An aspartate set among small, mostly uncharged residues distinguished the site that this nanobody faced on a DUF2190 family protein from Alphaproteobacteria. All structures were computed, and each effect reported here reflects how a predicted interface was rated rather than a measurement.

Target sequence: MKNFVQPGDSITLPAPSAVTSGDIVTVGALVGVAATDAETGEGMALATRGVFDLPKGAEVFTVGDVVEASGGAVTALDTGTRVGIVVAAAASGETTARVMLG

Starting nanobody: QVQLQESGGGLVQPGGSLRLSCAASGFPLSRLNMRWYRQAPGEEREFVAFINRDGSGINYADSVKGRFTISRDNGKNTLYLQMNSLKPEDTAVYFCVAQRNNRPVSWGQGTQVTVSS

Modelled complex:
């Protein structure tokens, strides 16, 4: 008998708040990108793996920098929930960082 | 599709103040990461300020830090830029920029700010 359920790169769980497709979502230590729109408590499909262009402020990132969620964008990891790792350099004036989830 | 309309530009003396407004329509401001950019004649567009969706993350260009304040009023669906201690080098067309996840950024039409004695 196998304990395998699914690959886990996309999971369905109750939305912690109203979400729109593409939003960064955190549920405790779980983090991902919403693949669907959902209201609070409604099932949402959450991508837990993959590379995404996510909003950033004015921070400069280099490949290998670790980021956390901050109000719908990513910022350098400090005490918050880790979102993933930057996989392409991002200058101060660029609006997104390319982040591999995990 | 979000539409952006800037206002509040004009002619002001050095040391003066202006408040720029950016009215958003067609999408809630509360779901947008917002920015101000500016462009002087013959120059490339320059980052000025950033505010994330809930206002917890704010960044400024070094050239305006301490003089400019970005803010949002989600109830009025409006973004603001308070510009104090204006200098001639602040002369530019100012653009507000909206960012939805999974979408290209949206630009307003711009508002002219001229700082001259």
């Amino acid at each position: 008998m196998k304990n395998f359920v699914q690959p886990g790169d996309s999971i369905t769980l109750p939305a912690p708040s109203a979400v729109t497709s593409g939003d960064i979502v955190t549920v405790g230590a779980l983090v991902g990108v919403a693949a669907t729109d959902a209201e609070t408590g409604e099932g949402m499909a959450l991508a837990t793996r993959g590379v995404f262009d996510l909003p950033k402020g004015a921070e400069v990132f280099t490949v290998g920098d670790v980021v956390e969620a901050s109000g719908g964008a990513v910022t350098a990891l400090d005490t918050g929930t880790r979102v993933g790792i930057v996989v392409a350099a991002a200058a101060s004036g660029e609006t997104t960082a390319r982040v591999m989830l995990g | 599709q979000v539409q952006l309309q800037e206002s509040g530009g004009g002619l002001v003396q050095p040391g003066g103040s202006l408040r720029l407004s950016c009215a958003a329509s067609g999408f809630p401001l509360s779901r947008l990461n917002m920015r101000w950019y500016r462009q002087a004649p013959g120059e490339e567009r320059e980052f000025v300020a950033f505010i994330n969706r809930d206002g917890s993350g704010i960044n400024y260009a070094d050239s305006v830090k301490g003089r400019f304040t970005i803010s949002r009023d989600n109830g009025k669906n409006t973004l603001y830029l308070q510009m104090n201690s204006l200098k001639p080098e602040d002369t530019a067309v100012y653009f507000c920029v909206a960012q939805r996840n999974n979408r290209p950024v949206s630009w307003g039409q711009g508002t002219q700010v001229t700082v001259s004695s």

Residues were numbered sequentially along each chain, without an antibody numbering scheme. The aspartate, target D23, lay beside T20, S21 and G22 and formed a salt bridge with binder R53. The binder's CDR2 also touched the target's S70–G71 and K56–A58 stretches, while CDR3 reached target G22, D23, P55 and T95. Each mutant was made from, and compared with, the best design so far, called the template.

N52K+Q99V+N102Q gave a predicted loss. In the template, binder N52 hydrogen-bonded to the backbone of target S70, Q99 did the same at target T95, and N102 only grazed target S21 and G22. Valine cannot make a side-chain hydrogen bond, and lysine may have been too long, but the mutant could not be placed reliably and neither explanation could be checked.

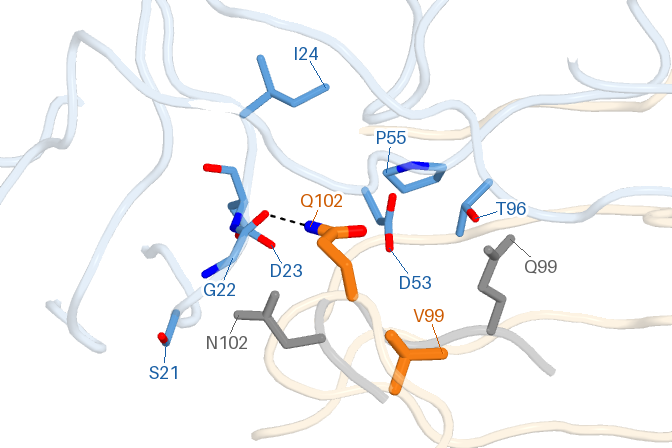
N102Q and Q99V near target S21, G22, P55 and T96, with old side chains gray, new ones orange and target residues blue. Throughout, dashed lines are the polar contacts of just the one model drawn; a bond that most other predictions lack is treated as absent in the text.

R31F+R53E came out behind in the prediction. Binder R31, in CDR1, had hydrogen-bonded to target T20, and R53 had paired with target D23. No dependable binding mode emerged, although a glutamate facing that aspartate would be expected to repel it.

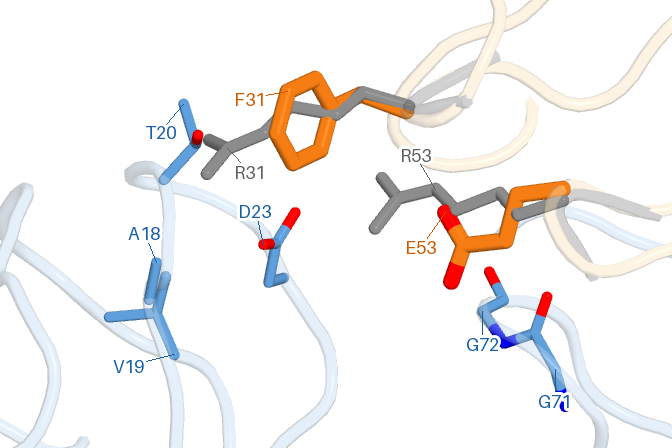
R53E and R31F, overlaid on the template pose, near target T20, D23 and G71.

R53L alone was predicted to be harmful. Leucine could not keep the salt bridge to target D23, and the position of the binder became uncertain. This template may have relied on that charge pair as an anchor.

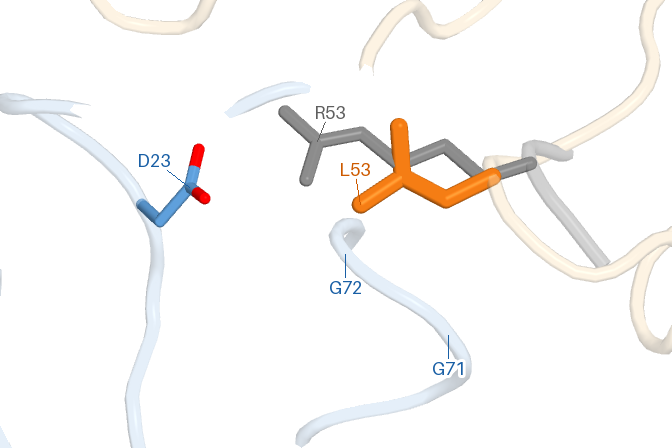
R53L beside target D23, G71 and G72.

With F50Y+S56H+N101R, the modelled interface deteriorated. Binder F50 had rested on target K56 and G57, S56 had skimmed target S70 and G71, and N101 had hydrogen-bonded to the backbone of target G22. Every replacement was larger, so crowding was plausible, but no reliable complex was obtained to show it.

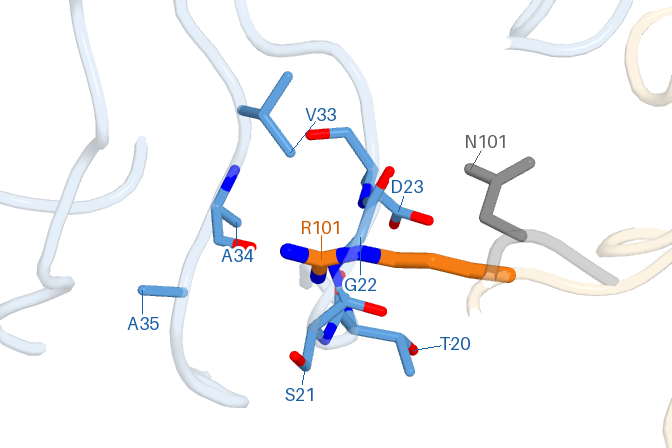
N101R, overlaid on the template pose, near target S21, G22 and D23.

N33D+N59D produced a predicted loss and left the docking unresolved. Binder N33 had sat loosely by target P55 and G71–A73, while N59 hydrogen-bonded to the backbone of target A58. Aspartate keeps the shape of asparagine but lacks its donor group, and the added charge may have suited neither location.

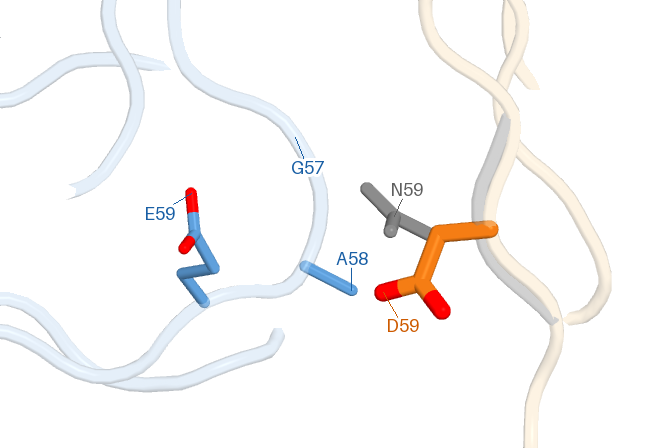
N59D, overlaid on the template pose, beside target G57, A58 and E59.

G57L+N101H brought a large predicted gain and became the template. Binder G57 had made no stable contact, whereas leucine packed against target S70 and T75. At the other position, histidine still lay on target G22 but now hydrogen-bonded to D23 and the S21 backbone. Binder S56 gained a hydrogen bond to target S70, while those from binder R31 to target T20 and binder R35 to the target T95 backbone disappeared. Both new packing and better polar pairing could have contributed.

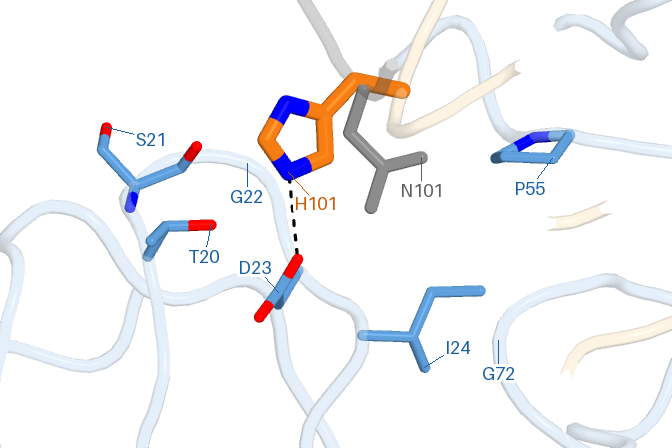
N101H among target T20, S21, G22 and D23.

R53S+Q99D came out far behind in the prediction, with no trustworthy pose. Serine was too short to reproduce the reach of binder R53 to target D23 or, probably, its cover over G71 and G72. Aspartate lacked the amide of binder Q99, which had bonded to the target T95 backbone.

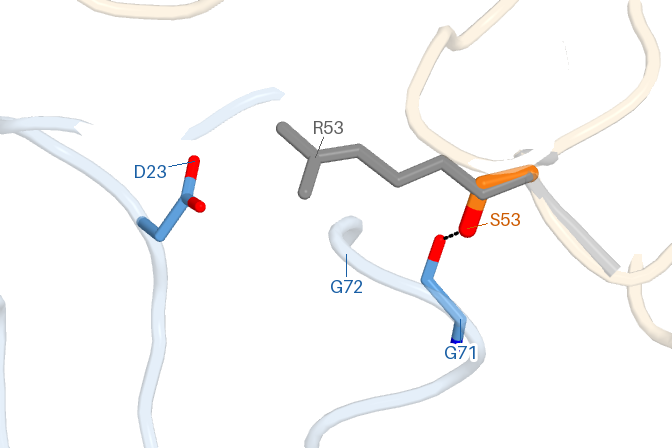
R53S beside target D23, G71 and G72.

R53I+I58V+H101N was predicted to be harmful. Binder I53 gave up the salt bridge but kept the backbone hydrogen bond to target G71 and the packing on G71 and G72. The restored N101 still bonded to target S21 and D23, and binder position 58 stayed out of contact. Hydrogen bonds even reappeared at target T20, G93 and T95, so the contacts did not account for the loss.

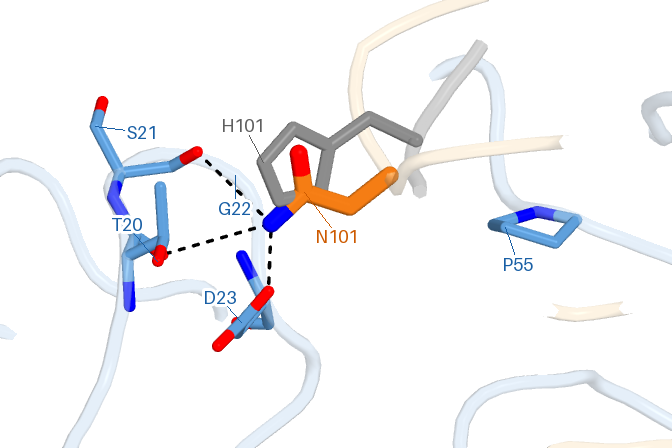
H101N near target S21, G22 and D23.

For N59S, the prediction was a loss. Binder S59 kept the packing and backbone hydrogen bond at target A58 but no longer reached target G57. Hydrogen bonds to target T20 and T95 returned elsewhere without compensating, which suggested that the longer asparagine fitted this loop better.

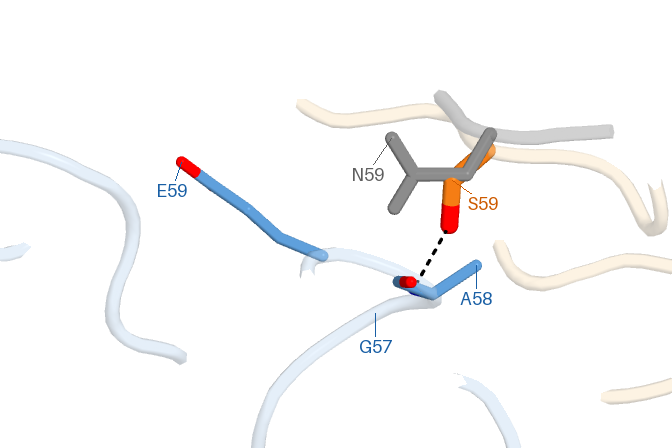
N59S against target G57, A58 and E59.

The modelled interface deteriorated sharply with R31Y+N33D+S56I. In this template, binder R31 formed a salt bridge with target D23, N33 hydrogen-bonded to the target G72 backbone, and S56 bonded to target S70. The edits altered all of these polar partners together, and no credible arrangement remained from which to assign the damage.

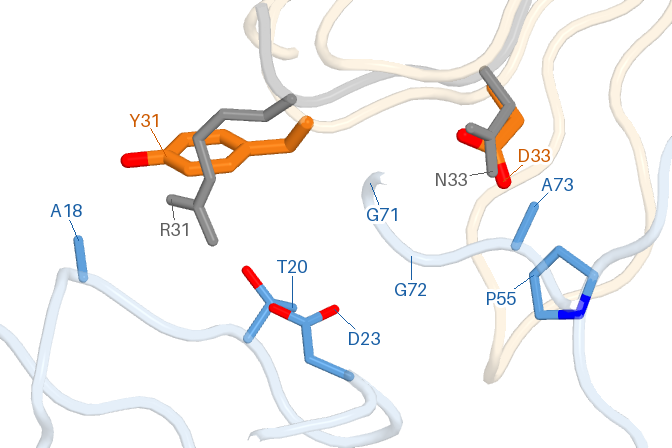
N33D and R31Y near target T20, D23 and G72.

R35E+F50E caused a large predicted loss. Binder R35 had hydrogen-bonded to the target K56 backbone and leaned on T95, while F50 covered target K56 and G57. The binder shifted to a different pose, with E35 only brushing target V60 and S92 and E50 bonding to S92. Carboxylates were probably poor substitutes for a backbone-binding donor and a flat aromatic ring.

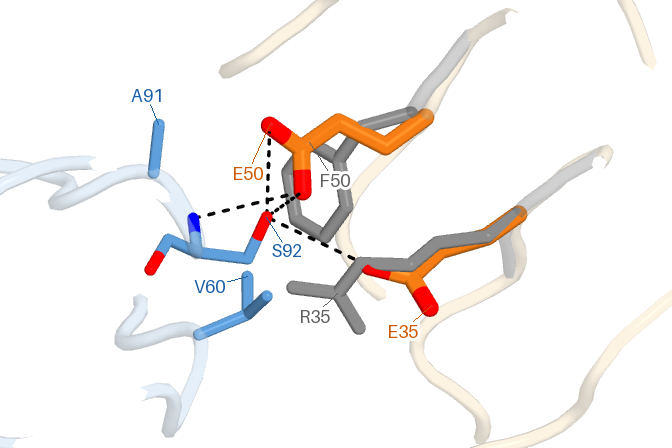
F50E and R35E near target V60, A91 and S92, with the template overlaid on the new pose.

R53L, now made in the presence of binder L57 and H101, came out ahead in the prediction and was carried forward. The salt bridge to target D23 was lost, but leucine kept the backbone hydrogen bond to target G71 and the packing on G71 and G72. Binder R31 regained its bond to target T20. The same edit had been harmful in the starting design, so the added packing of L57, or the bond from H101 to target D23, may have made the arginine dispensable.

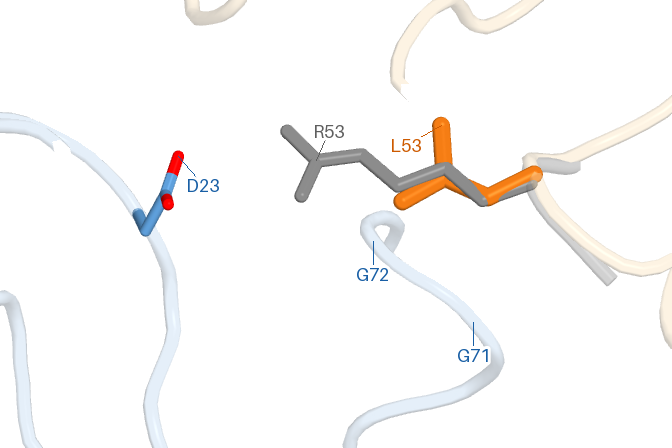
R53L next to target D23, G71 and G72.

F50L+N52Q+L53G was predicted to be very harmful, and the binder had no well-defined placement. The edits removed the binder ring lying on target K56 and G57, lengthened the amide that bonded to both the backbone and side chain of target S70, and deleted the side chain over target G71 and G72. Together they probably dismantled the close fit of CDR2.

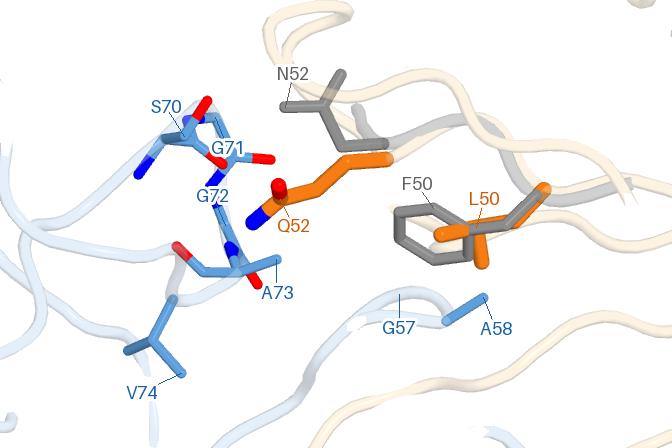
N52Q and F50L, overlaid on the template pose, near target G57, S70 and G71.

A large predicted loss followed R31Y+D54Q. Binder Y31 lost the arginine's hydrogen bond to target T20 and found no lasting replacement. Binder position 54 remained marginal to target G71, and Q99 gained packing on target P55. These modest changes did not explain the size of the effect.

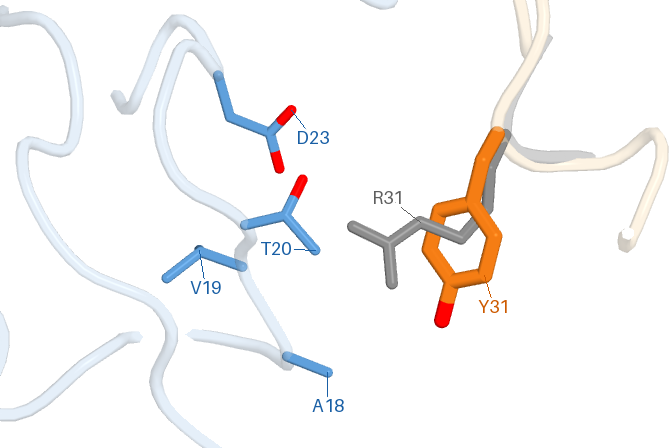
R31Y near target A18, V19, T20 and D23.

F50W+N59W+R100N fell far behind in the prediction. Binder W50 extended its packing to target A73 and W59 reached target E59, but the hydrogen bond to the target A58 backbone vanished. Binder N100 lost the arginine's bond to target T20, and further hydrogen bonds to target S21, S70 and G72 were lost. The bulky rings may have displaced neighboring polar groups, although R100N could also have contributed.

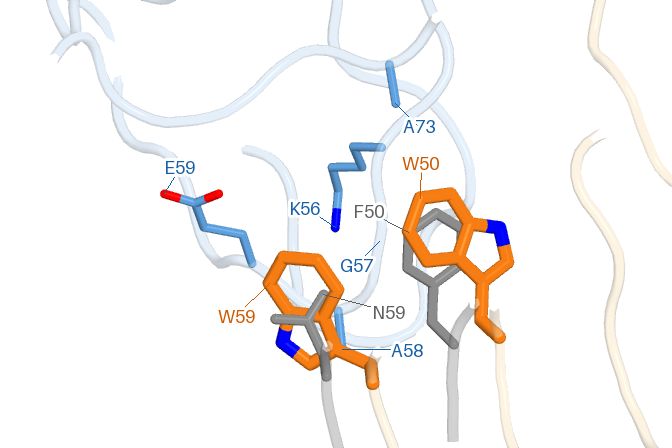
N59W and F50W against target K56, G57, A58, E59 and A73.

The modelled interface improved with R31H+N33L+I58T, which became the template. Binder L33 exchanged the asparagine's hydrogen bond to the target G72 backbone for packing on target P55. Binder H31 gave up the bond to target T20, and position 58 stayed clear of the target. Leucine against the nonpolar proline ring was a plausible source of the gain, but no mutant isolated it.

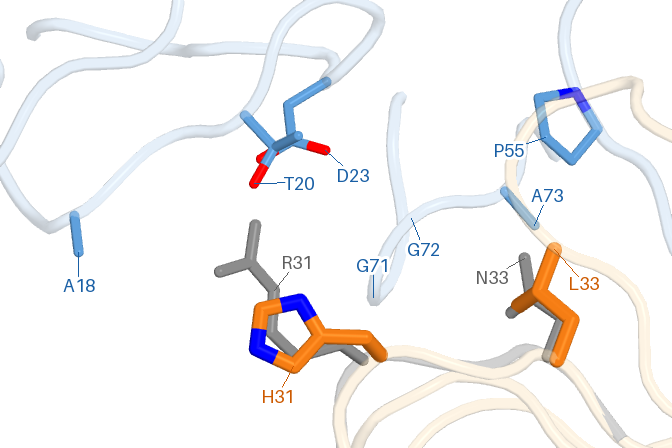
N33L and R31H near target T20, P55 and G72.

R35K+L57Y led to a large predicted loss. Binder K35 still bonded to the target K56 backbone but no longer packed on T95. Binder Y57 stayed on target T75 and hydrogen-bonded to target E59, but left S70, which also lost its bond to binder S56. Extra packing by binder L33 and H101 did not compensate, suggesting that the contacts at target S70, T95 or both mattered more.

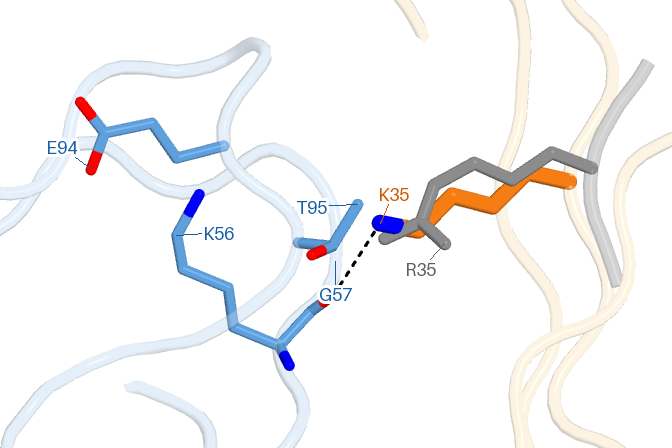
R35K beside target K56, G57, E94 and T95.

L33I was predicted to be harmless but no better, and the template was retained. Binder I33 kept the packing on target P55 and added A73. Binder R100 gained a salt bridge with target D23, while H101 lost its packing on target T20. Either branched aliphatic side chain appeared to suit the proline.

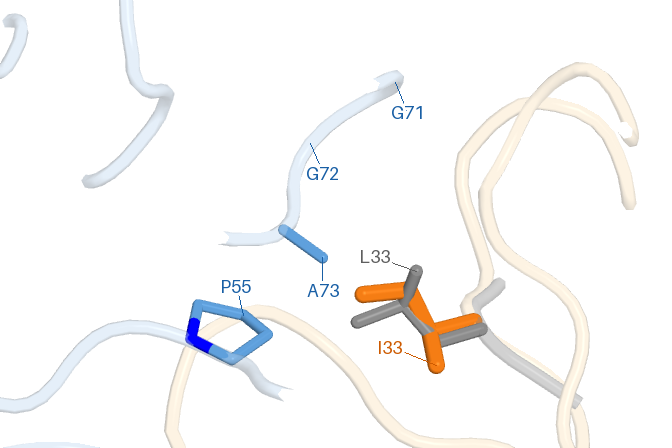
L33I near target P55, G71, G72 and A73.

The best design overall carried R31H+N33L+R53L+G57L+I58T+N101H. Its interface was modelled with confidence, and it came out far ahead of the starting nanobody in the prediction.

Final nanobody: QVQLQESGGGLVQPGGSLRLSCAASGFPLSHLLMRWYRQAPGEEREFVAFINLDGSLTNYADSVKGRFTISRDNGKNTLYLQMNSLKPEDTAVYFCVAQRHNRPVSWGQGTQVTVSS

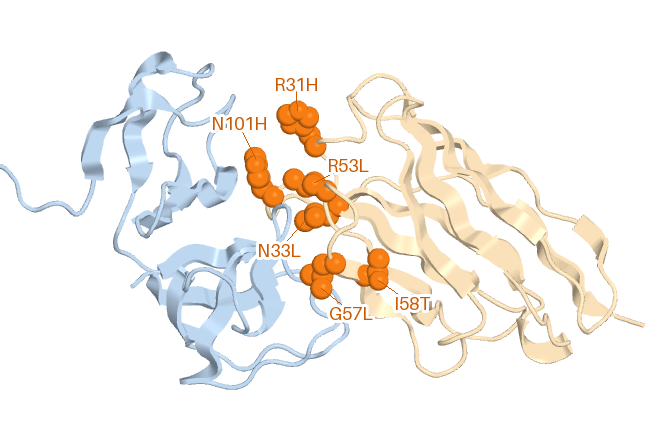
The final complex, with the target pale blue, the binder pale orange and side chains that differ from the start as orange spheres.

Overall, the predictions favored medium-sized nonpolar side chains on the target's small residues: leucine or isoleucine at binder position 33 on target P55, leucine at 57 on target S70 and T75, and phenylalanine at 50 on target K56 and G57. Leucine at binder position 53 was favored over target G71 and G72, but only once L57 and H101 were present, the latter hydrogen-bonding to target D23.

Around this packing, the favored design used hydrogen-bonding side chains, many directed at exposed backbone. Binder R35 met target K56, N52 and S56 met target S70, N59 met target A58, Q99 met target T95, and R100 met target T20. Shortening binder N59 to serine was disfavored on its own. The other warnings came from combined edits and were less certain: the predictions argued against acidic residues at binder positions 33, 35, 50, 53, 59 and 99, and against larger aromatic rings at 31, 50, 57 and 59.